Fitting an antibody to an ABM domain-containing protein

How does a binder grip a surface whose side chains offer so little depth? Our site, on an ABM domain-containing protein from Actinomycetes, pairs a helical patch rich in alanine and proline with an acidic stretch of exposed backbone. One calls for nonpolar shape matching, the other for well-aimed polar groups.

The target: MAVVRTTRFQVDPEVVDEFLRRRAVMIDTLRQAFPGLVQARLARVDERTWVDTWLWESAEHVQAALGGAATIPAVPAAFELVSDAEAEQAEVVDAR

The starting antibody Fv: VH: EVQLVESGGGLVQPGGSLRLSCAASGFTIRTQYTHWVRQAPGKGLEWVGAIYPGIGLINYADSVKGRFTISADTSKNTAYLQMNSLRAEDTAVYYCARNLTGTFKPYFAYWGQGTLVTVSS VL: DIQMTQSPSSLSASVGDRVTITCRASQVIDDKLAWYQQKPGKAPKLLIYAADNLQSGVPSRFSGSGSGTDFTLTISSLQPEDFATYYCQQAYNLLPTFGQGTKVEIK

Backbone model:
Amino acid sequence: MAVVRTTRFQVDPEVVDEFLRRRAVMIDTLRQAFPGLVQARLARVDERTWVDTWLWESAEHVQAALGGAATIPAVPAAFELVSDAEAEQAEVVDAR
Amino acid sequence: EVQLVESGGGLVQPGGSLRLSCAASGFTIRTQYTHWVRQAPGKGLEWVGAIYPGIGLINYADSVKGRFTISADTSKNTAYLQMNSLRAEDTAVYYCARNLTGTFKPYFAYWGQGTLVTVSS
Amino acid sequence: DIQMTQSPSSLSASVGDRVTITCRASQVIDDKLAWYQQKPGKAPKLLIYAADNLQSGVPSRFSGSGSGTDFTLTISSLQPEDFATYYCQQAYNLLPTFGQGTKVEIK
């Protein structure tokens, strides 16, 4: 069953370009290490608030990636530029 | 001001269980890593594990995986370390710690005073 | 796991001495290294982060250097309050590990 993991966080407007660069490295590294990430979509809510939506093939894929992410330096490197991160996970029941 | 206060330490027999608390103030634990670090008497520091409640990240050192569980109650701004199947080598002062402000990296700028756990017959 | 090897395990020094402590990582960790001071009965205190950044409130006689695998903590002129145990710790990933410690004692 596919799942969506959505993370909401703050990024200082002055570091957005660097955050986007570090996020790209993190995603590339995670995809090389873990299967199942289908899509990652980052949206801006306002000058500081962002919503990052990651579509995964299954909850098992998410759990494997979350468990293994601790060993990947690109993860803390990207998260260094965000604050107040919170995540939700939901089962996909309809897609068009 | 940032403060961390551990509690719940005590004497317990091998194979027993104990739950430690880390009460935080001056910040919300929901959007921070809270870490557990222990120190056996006369020995060095050993990281035990950590939790970031808001994104659901929980990690453990290999030495405690399967025996220890870290959790948090964000409404009480408190993290917990549930220790099961305790062994003599788990005897230590247990600290909770928080990262330096503005980094996700584990540079421990804030520490509690520690709580002693003694595992002995 | 990334192993941190610290040396010496202990040293004796006098007030005013220059003290050097080294830390070696089992793999490249870039500059992601912290140093802590711990006095008996007290929690550790962060001295240096990211190899060479002095934490707020730490005296300027403390300095750190190194990158890659080899790191050094230097106390330029030892003071009476500096007699303590010092630990290095890698922050390269989210599974931090500590060196075994270096005890600095009064000669």
């Amino acid at each position: 069953m596919a799942v969506v993991r959505t993370t909401r966080f703050q990024v200082d407007p002055e570091v957005v370009d660097e955050f986007l660069r570090r996020r790209a490295v993190m995603i590339d590294t995670l995809r090389q290490a873990f299967p199942g990430l289908v899509q990652a979509r980052l949206a801006r809510v306002d000058e500081r608030t962002w919503v990052d939506t990651w579509l995964w093939e299954s909850a098992e894929h998410v759990q494997a990636a979350l468990g293994g992410a601790a060993t990947i330096p690109a993860v803390p490197a990207a998260f260094e530029l965000v604050s107040d991160a919170e995540a939700e996970q939901a089962e996909v029941v309809d897609a068009r | 001001e940032v403060q961390l206060v551990e509690s719940g330490g005590g004497l317990v027999q091998p194979g027993g269980s104990l739950r430690l608390s880390c009460a935080a103030s001056g910040f919300t634990i929901r959007t921070q890593y809270t870490h557990w670090v222990r120190q056996a008497p006369g020995k060095g520091l050993e990281w035990v594990g950590a939790i970031y409640p808001g994104i659901g990240l929980i990690n453990y050192a290999d030495s405690v995986k399967g025996r220890f569980t870290i959790s948090a109650d964000t409404s009480k701004n408190t993290a917990y370390l549930q220790m099961n199947s305790l062994r003599a080598e788990d005897t230590a002062v247990y600290y909770c710690a928080r990262n330096l402000t503005g980094t996700f990296k584990p540079y421990f700028a804030y520490w509690g005073q520690g709580t002693l756990v003694t595992v002995s017959s | 796991d990334i192993q941190m090897t610290q040396s010496p395990s202990s040293l004796s020094a006098s007030v005013g001495d220059r003290v050097t402590i080294t830390c070696r990582a089992s793999q490249v960790i870039d500059d992601k290294l912290a140093w802590y001071q711990q006095k008996p009965g007290k929690a550790p205190k962060l001295l240096i982060y990211a190899a060479d950044n002095l934490q707020s409130g730490v005296p300027s006689r403390f300095s750190g250097s190194g990158s890659g695998t080899d790191f050094t903590l230097t106390i330029s002129s030892l003071q009476p309050e500096d007699f303590a145990t010092y630990y290095c710790q890698q922050a390269y990933n989210l599974l931090p590990t500590f060196g075994q410690g270096t005890k600095v004692e009064i000669k």

Numbering runs sequentially along each chain. All structures and binding outcomes here are computed, with no experiment behind them.

Candidate 1. We begin with valine in place of light-chain Leu94, which rests on target Ala70 and Pro76 and forms a backbone hydrogen bond with Ala70. When valine is introduced, the predicted complex is far weaker. Those contacts all survive, so they do not explain the loss; perhaps the shorter side chain fits less snugly.

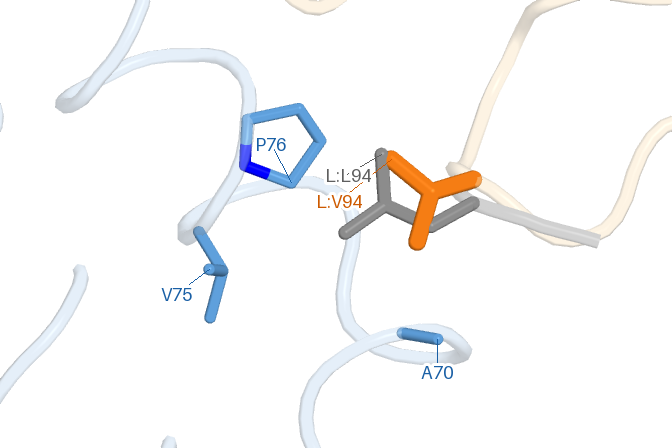
Valine in place of light-chain Leu94 near target Ala70 and Pro76, with old side chains gray, new ones orange and target residues blue. Dashes in these pictures mark polar contacts in a single prediction; the text follows the consensus of the predictions, so the two can differ.

Candidate 2. Next come leucine in place of heavy-chain Phe104, which lies against target Pro76 and Phe79, and isoleucine in place of light-chain Asn93, which touches target Thr71. In silico, affinity improves, and this becomes the working design. Leu104 keeps Phe79, while Ile93 reaches both Thr71 and Pro73. A nonpolar side chain plausibly suits that proline, though either substitution could be responsible.

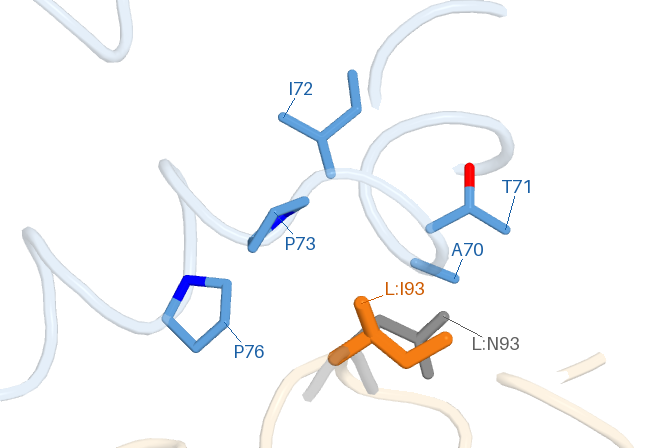
Isoleucine in place of light-chain Asn93, near target Thr71 and Pro73.

Candidate 3. We try phenylalanine in place of heavy-chain Tyr52, which touches target Ala85 and hydrogen-bonds to its backbone, and glutamine in place of heavy-chain Gly56, which grazes target Leu66. Evaluated computationally, the pair hurts binding badly. No reliable binding geometry emerges. Losing the tyrosine hydroxyl or the glycine's flexibility could be to blame.

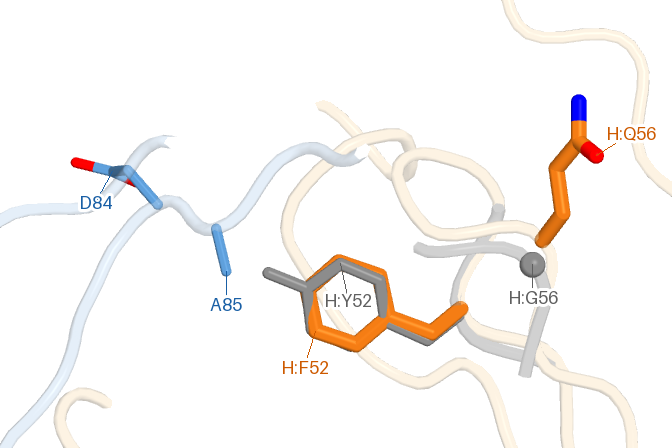
Phenylalanine and glutamine in place of heavy-chain Tyr52 and Gly56, overlaid on the earlier pose near target Asp84 and Ala85.

Candidate 4. Now take isoleucine in place of heavy-chain Arg30, which meets target Glu86, and phenylalanine in place of heavy-chain Thr103, which skims target Phe79, Glu80 and Val82. It would seem that these leave predicted affinity much lower. The binder's placement is uncertain, so we can only suspect lost charge pairing or crowding by the ring.

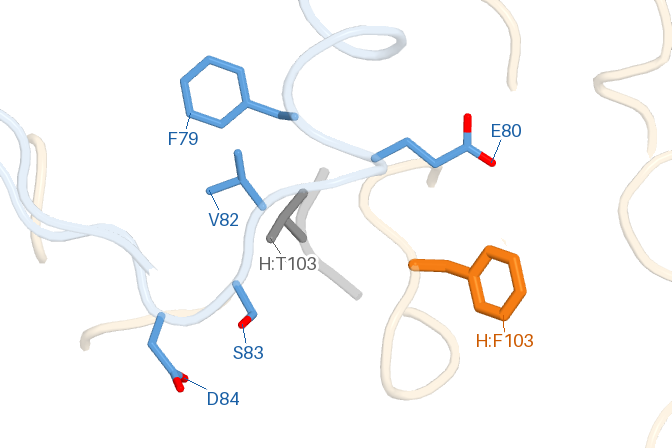
Phenylalanine in place of heavy-chain Thr103, overlaid on the earlier pose near target Phe79, Glu80 and Val82.

Candidate 5. Here we have methionine in place of heavy-chain Asn59, which brushes target Gly67 and Ala70, and tryptophan in place of light-chain Tyr92, which sits on target Pro73. With both introduced, modelled affinity falls sharply. Met59 presses against Ala70 and Trp92 keeps Pro73, so the contacts leave the drop unexplained.

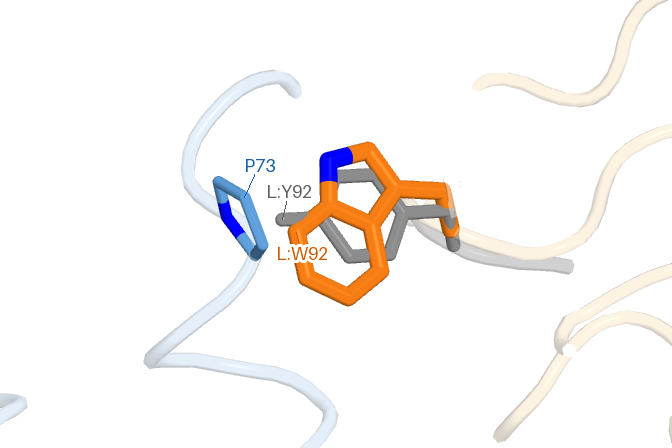
Tryptophan in place of light-chain Tyr92, beside target Pro73.

Candidate 6. Consider glycine in place of heavy-chain Thr103, at the fringe of target Phe79, Glu80 and Val82. When glycine is introduced, the predicted complex is tighter, and we carry it forward. Gly103 only grazes Phe79 and Val82. With no new contact, the gain may reflect relieved crowding or a more accommodating loop.

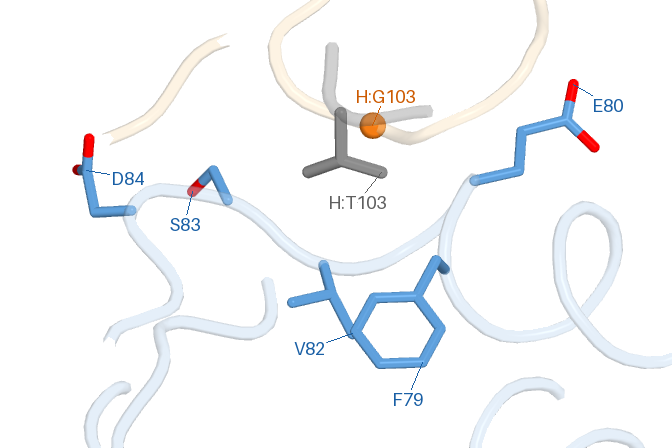
Glycine in place of heavy-chain Thr103, near target Phe79, Glu80 and Val82.

Candidate 7. We put glycine in place of heavy-chain Tyr52, the partner of target Ala85, and arginine in place of heavy-chain Gly54, whose backbone bonds to target Ala87. In silico, affinity declines steeply. Arg54 keeps that bond and forms salt bridges with target Asp84 and Glu86, but Gly52 has no lasting contact, and heavy-chain Arg30 and Thr31 lose their packing on those acids. The new charge pairs apparently cannot repay what is lost.

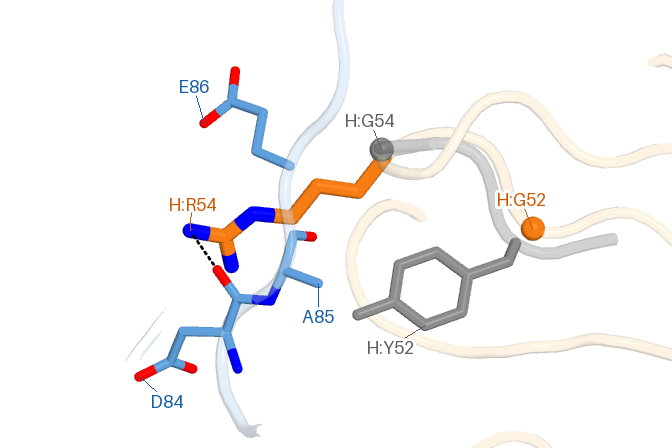
Glycine and arginine in place of heavy-chain Tyr52 and Gly54, near target Asp84, Ala85 and Glu86.

Candidate 8. Next is arginine in place of light-chain Lys32, which has no consistent target contact. Evaluated computationally, it neither helps nor hurts binding, and we keep lysine. Arg32 comes near the like-charged target Arg22, which probably offers it nothing.

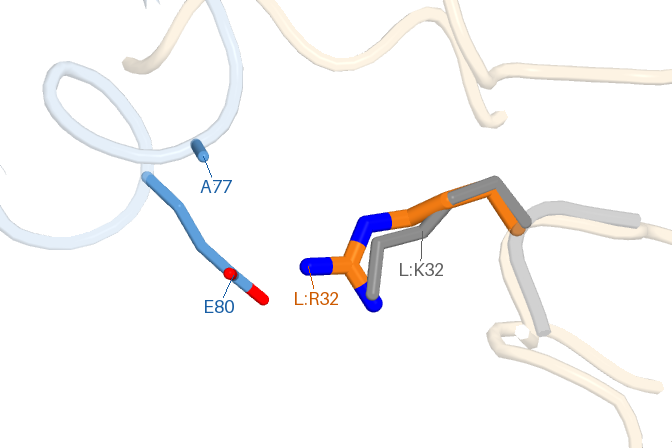
Arginine in place of light-chain Lys32, near target Ala77 and Glu80.

Candidate 9. We combine lysine in place of heavy-chain Gly54, backbone partner of target Ala87, with leucine in place of light-chain Ile93, which covers target Thr71 and Pro73. It would seem that this leaves predicted affinity far lower. Both positions keep their partners, but Lys54 leans on target Glu86 while heavy-chain Arg30 loses its packing there. A side chain at 54 may displace its neighbor, though leucine could contribute too.

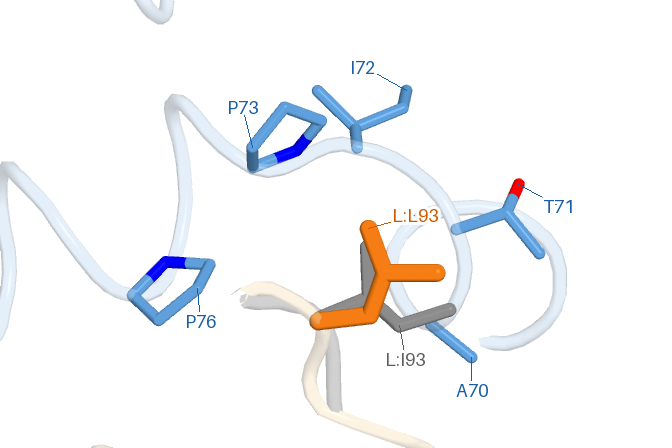
Leucine in place of light-chain Ile93, near target Thr71 and Pro73.

Candidate 10. Now come tryptophan in place of heavy-chain Thr31, which touches target Asp84 and Glu86, and isoleucine in place of light-chain Tyr92, on target Pro73. With these introduced, computed affinity falls a long way. Ile92 retains Pro73 and Trp31 adds target Ala85, but heavy-chain Tyr52 loses Ala85, hydrogen bond included, and heavy-chain Arg30 stops packing against Glu86. The bulky indole may be crowding them out.

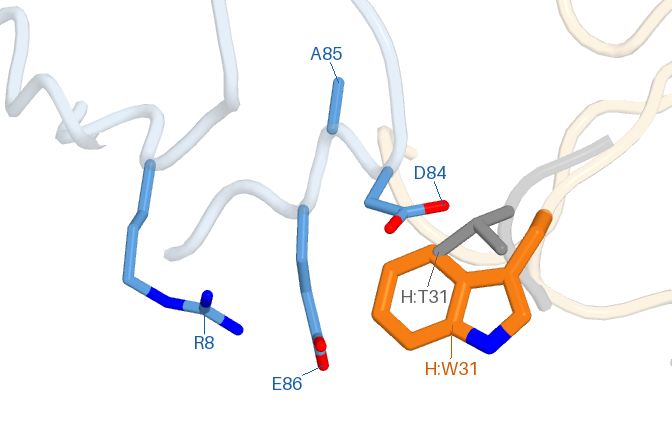
Tryptophan in place of heavy-chain Thr31, near target Asp84, Ala85 and Glu86.

Candidate 11. We try leucine in place of heavy-chain Gly54, bonded to target Ala87, and glutamine in place of heavy-chain Ile55, which lies along target Ala85 to Ala87 and bonds through its backbone to target Arg5. When these are introduced, the predicted complex is much weaker. No trustworthy pose results; added bulk at 54 and polarity at 55 are both suspects.

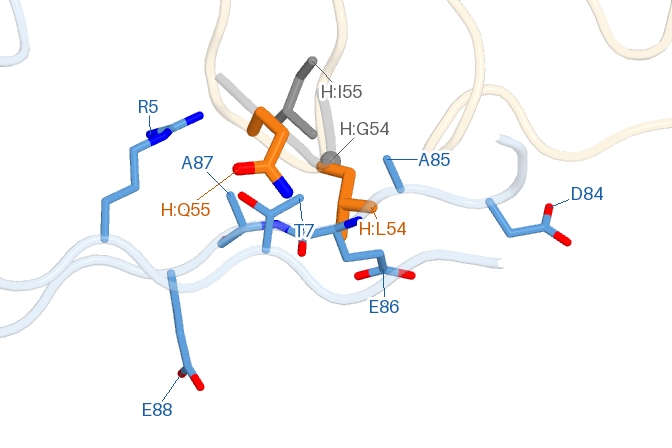
Leucine and glutamine in place of heavy-chain Gly54 and Ile55, overlaid on the earlier pose near target Arg5 and Ala85 to Ala87.

Candidate 12. Take leucine in place of light-chain Ile93, on target Thr71 and Pro73, and asparagine in place of light-chain Leu94, on target Ala70 and Pro76. In silico, affinity declines markedly. Local contacts persist, but heavy-chain Lys105 loses its salt bridge to target Glu80. An amide may be a poor substitute for leucine against alanine and proline, although its effect is not isolated.

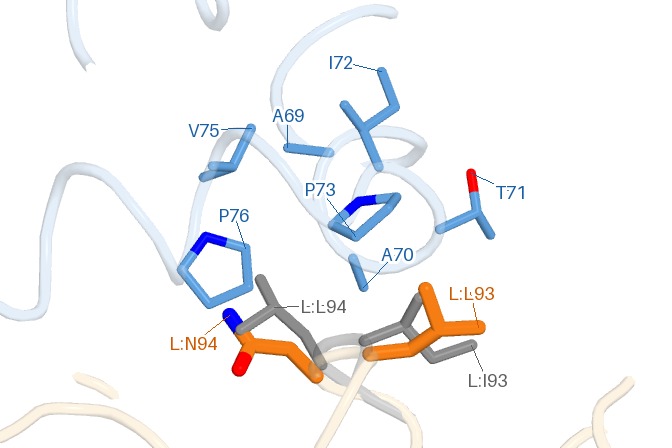
Leucine and asparagine in place of light-chain Ile93 and Leu94, near target Ala70, Thr71, Pro73 and Pro76.

Candidate 13. We pair alanine in place of light-chain Tyr92, on target Pro73, with leucine in place of light-chain Ile93, on target Thr71 and Pro73. Evaluated computationally, this hurts binding severely. Leu93 keeps its partners, whereas Ala92 only skims Pro73 and Pro76. Aromatic rings stack well on proline, so losing one is a plausible cost, but leucine may share the blame.

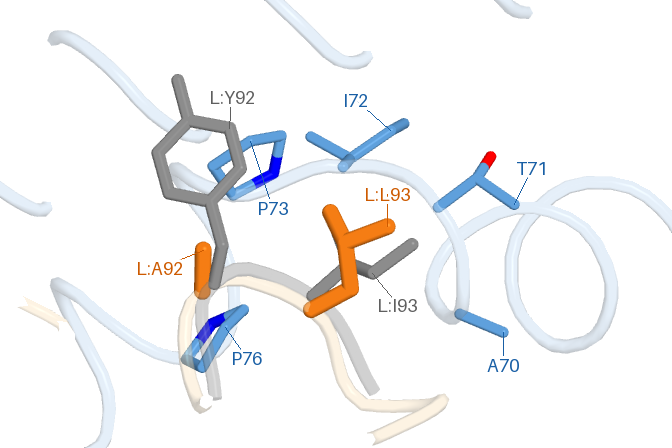
Alanine and leucine in place of light-chain Tyr92 and Ile93, near target Thr71, Pro73 and Pro76.

Candidate 14. Here is leucine in place of heavy-chain Ile55, which meets target Arg5 and Ala85 to Ala87, with leucine in place of heavy-chain Phe108, which has no lasting target contact. It would seem that these leave predicted affinity higher, and both join the working design. Leu55 trades Ala87 for target Phe79, and heavy-chain Leu57 regains an earlier contact with target Leu66. Better nonpolar packing is plausible, though Leu108, still out of contact, could act indirectly.

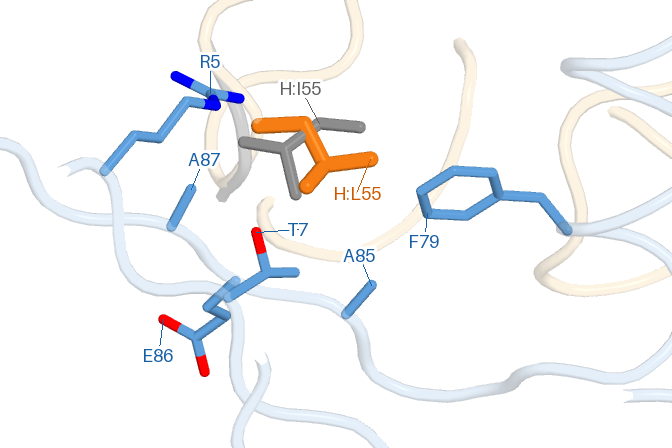
Leucine in place of heavy-chain Ile55, near target Arg5, Phe79, Ala85 and Glu86.

Candidate 15. Next come glutamine in place of heavy-chain Leu55, against target Phe79, Ala85 and Glu86, and valine in place of light-chain Ile93, against target Thr71 and Pro73. With both introduced, modelled affinity falls. Val93 keeps its partners, while Gln55 exchanges Phe79 for Ala87. Reduced hydrophobic burial at either position could account for this.

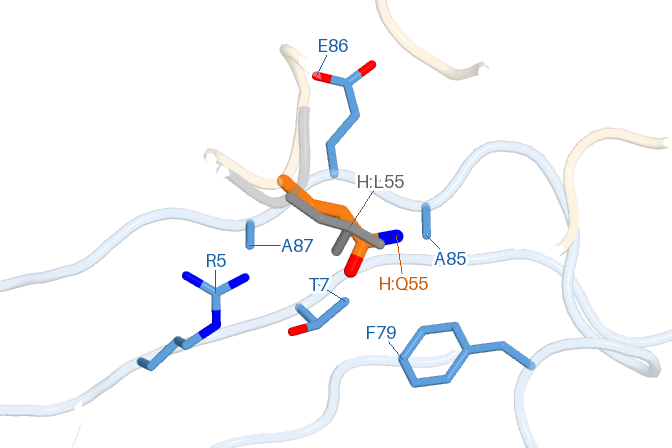
Glutamine in place of heavy-chain Leu55, near target Phe79, Ala85 and Ala87.

Candidate 16. Consider methionine in place of light-chain Ile93, which spans target Thr71 and Pro73. When methionine is introduced, the predicted complex is weaker. Met93 holds only Thr71, suggesting that a flexible, unbranched side chain covers the proline less well.

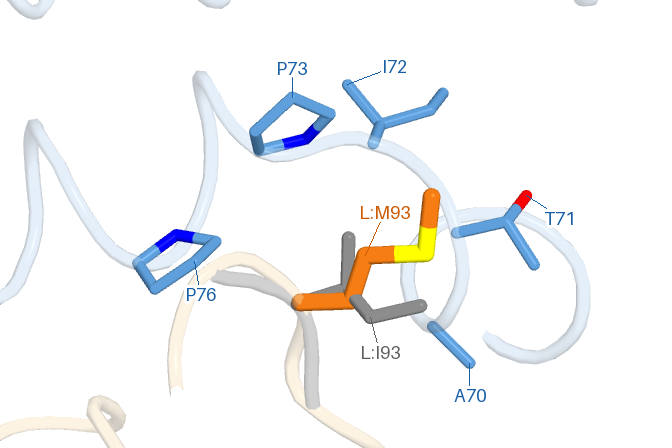
Methionine in place of light-chain Ile93, near target Thr71 and Pro73.

Candidate 17. We try phenylalanine in place of heavy-chain Tyr33, which makes no persistent target contact. In silico, affinity is on par with the working design, which keeps tyrosine. Phe33 also stays clear of the target, so the hydroxyl seems dispensable.

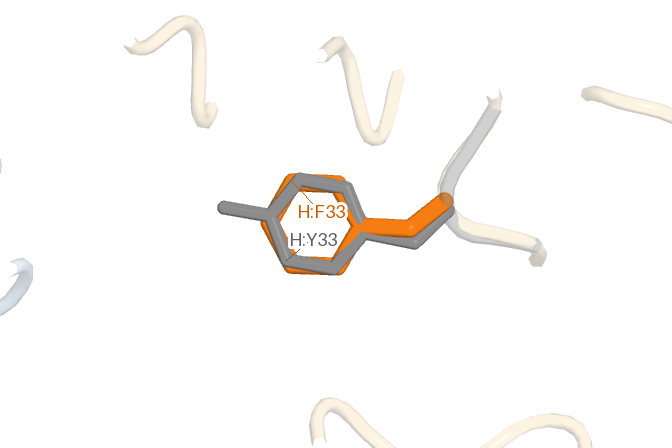
Phenylalanine in place of heavy-chain Tyr33, with no target residue near enough to draw.

Candidate 18. Now take tryptophan in place of heavy-chain Leu55, on target Phe79, Ala85 and Glu86, and histidine in place of light-chain Tyr92, on target Pro73. Evaluated computationally, the pair hurts binding. His92 keeps Pro73, and Trp55 gives up Glu86 while reaching target Thr7 and Val82. Meanwhile heavy-chain Leu57 leaves target Leu66, and heavy-chain Lys105 loses its salt bridge to target Glu80. The larger ring may shift the binder, though histidine could also matter.

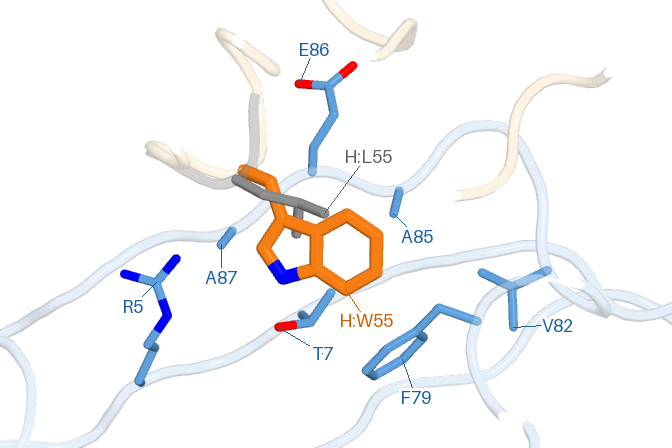
Tryptophan in place of heavy-chain Leu55, near target Thr7, Phe79, Val82 and Ala85.

The best design overall is candidate 14, carrying heavy-chain Leu55, Gly103, Leu104 and Leu108 and light-chain Ile93. Its interface is confidently modelled, and it is predicted to bind far better than the start.

Its sequence: VH: EVQLVESGGGLVQPGGSLRLSCAASGFTIRTQYTHWVRQAPGKGLEWVGAIYPGLGLINYADSVKGRFTISADTSKNTAYLQMNSLRAEDTAVYYCARNLTGGLKPYLAYWGQGTLVTVSS VL: DIQMTQSPSSLSASVGDRVTITCRASQVIDDKLAWYQQKPGKAPKLLIYAADNLQSGVPSRFSGSGSGTDFTLTISSLQPEDFATYYCQQAYILLPTFGQGTKVEIK

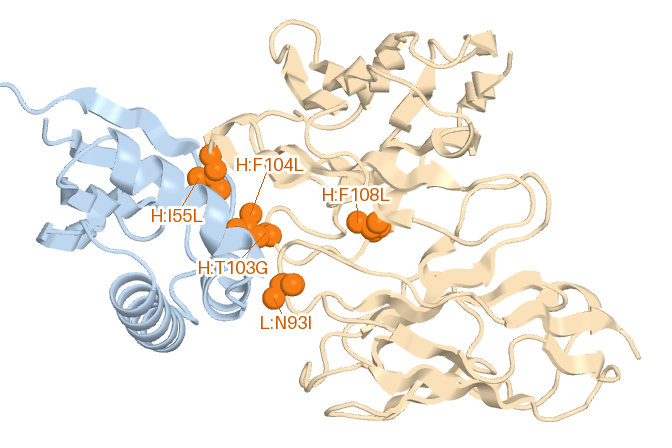
The final complex, with the target pale blue, the binder pale orange and side chains changed from the start as orange spheres.

So what does this target want? Over its helical patch, the predictions favor closely fitted nonpolar side chains: light-chain Tyr92 on Pro73, Ile93 across Thr71 and Pro73, and Leu94 on Ala70 and Pro76. They favor heavy-chain leucines at 55 and 104 around target Phe79, with glycine at 103.

Along the acidic stretch, they favor keeping heavy-chain Arg30 and a small Thr31 beside target Glu86, Tyr52 bonded to the backbone of target Ala85, and Gly54 bonded to target Ala87. Nearby, heavy-chain Lys105 pairs with target Glu80.

They argue against bulk at heavy-chain 31, 54 and 103, and against shortening or adding polarity to the nonpolar contacts, though much of that evidence comes from paired substitutions. Above all, be wary of a new contact that costs an established one.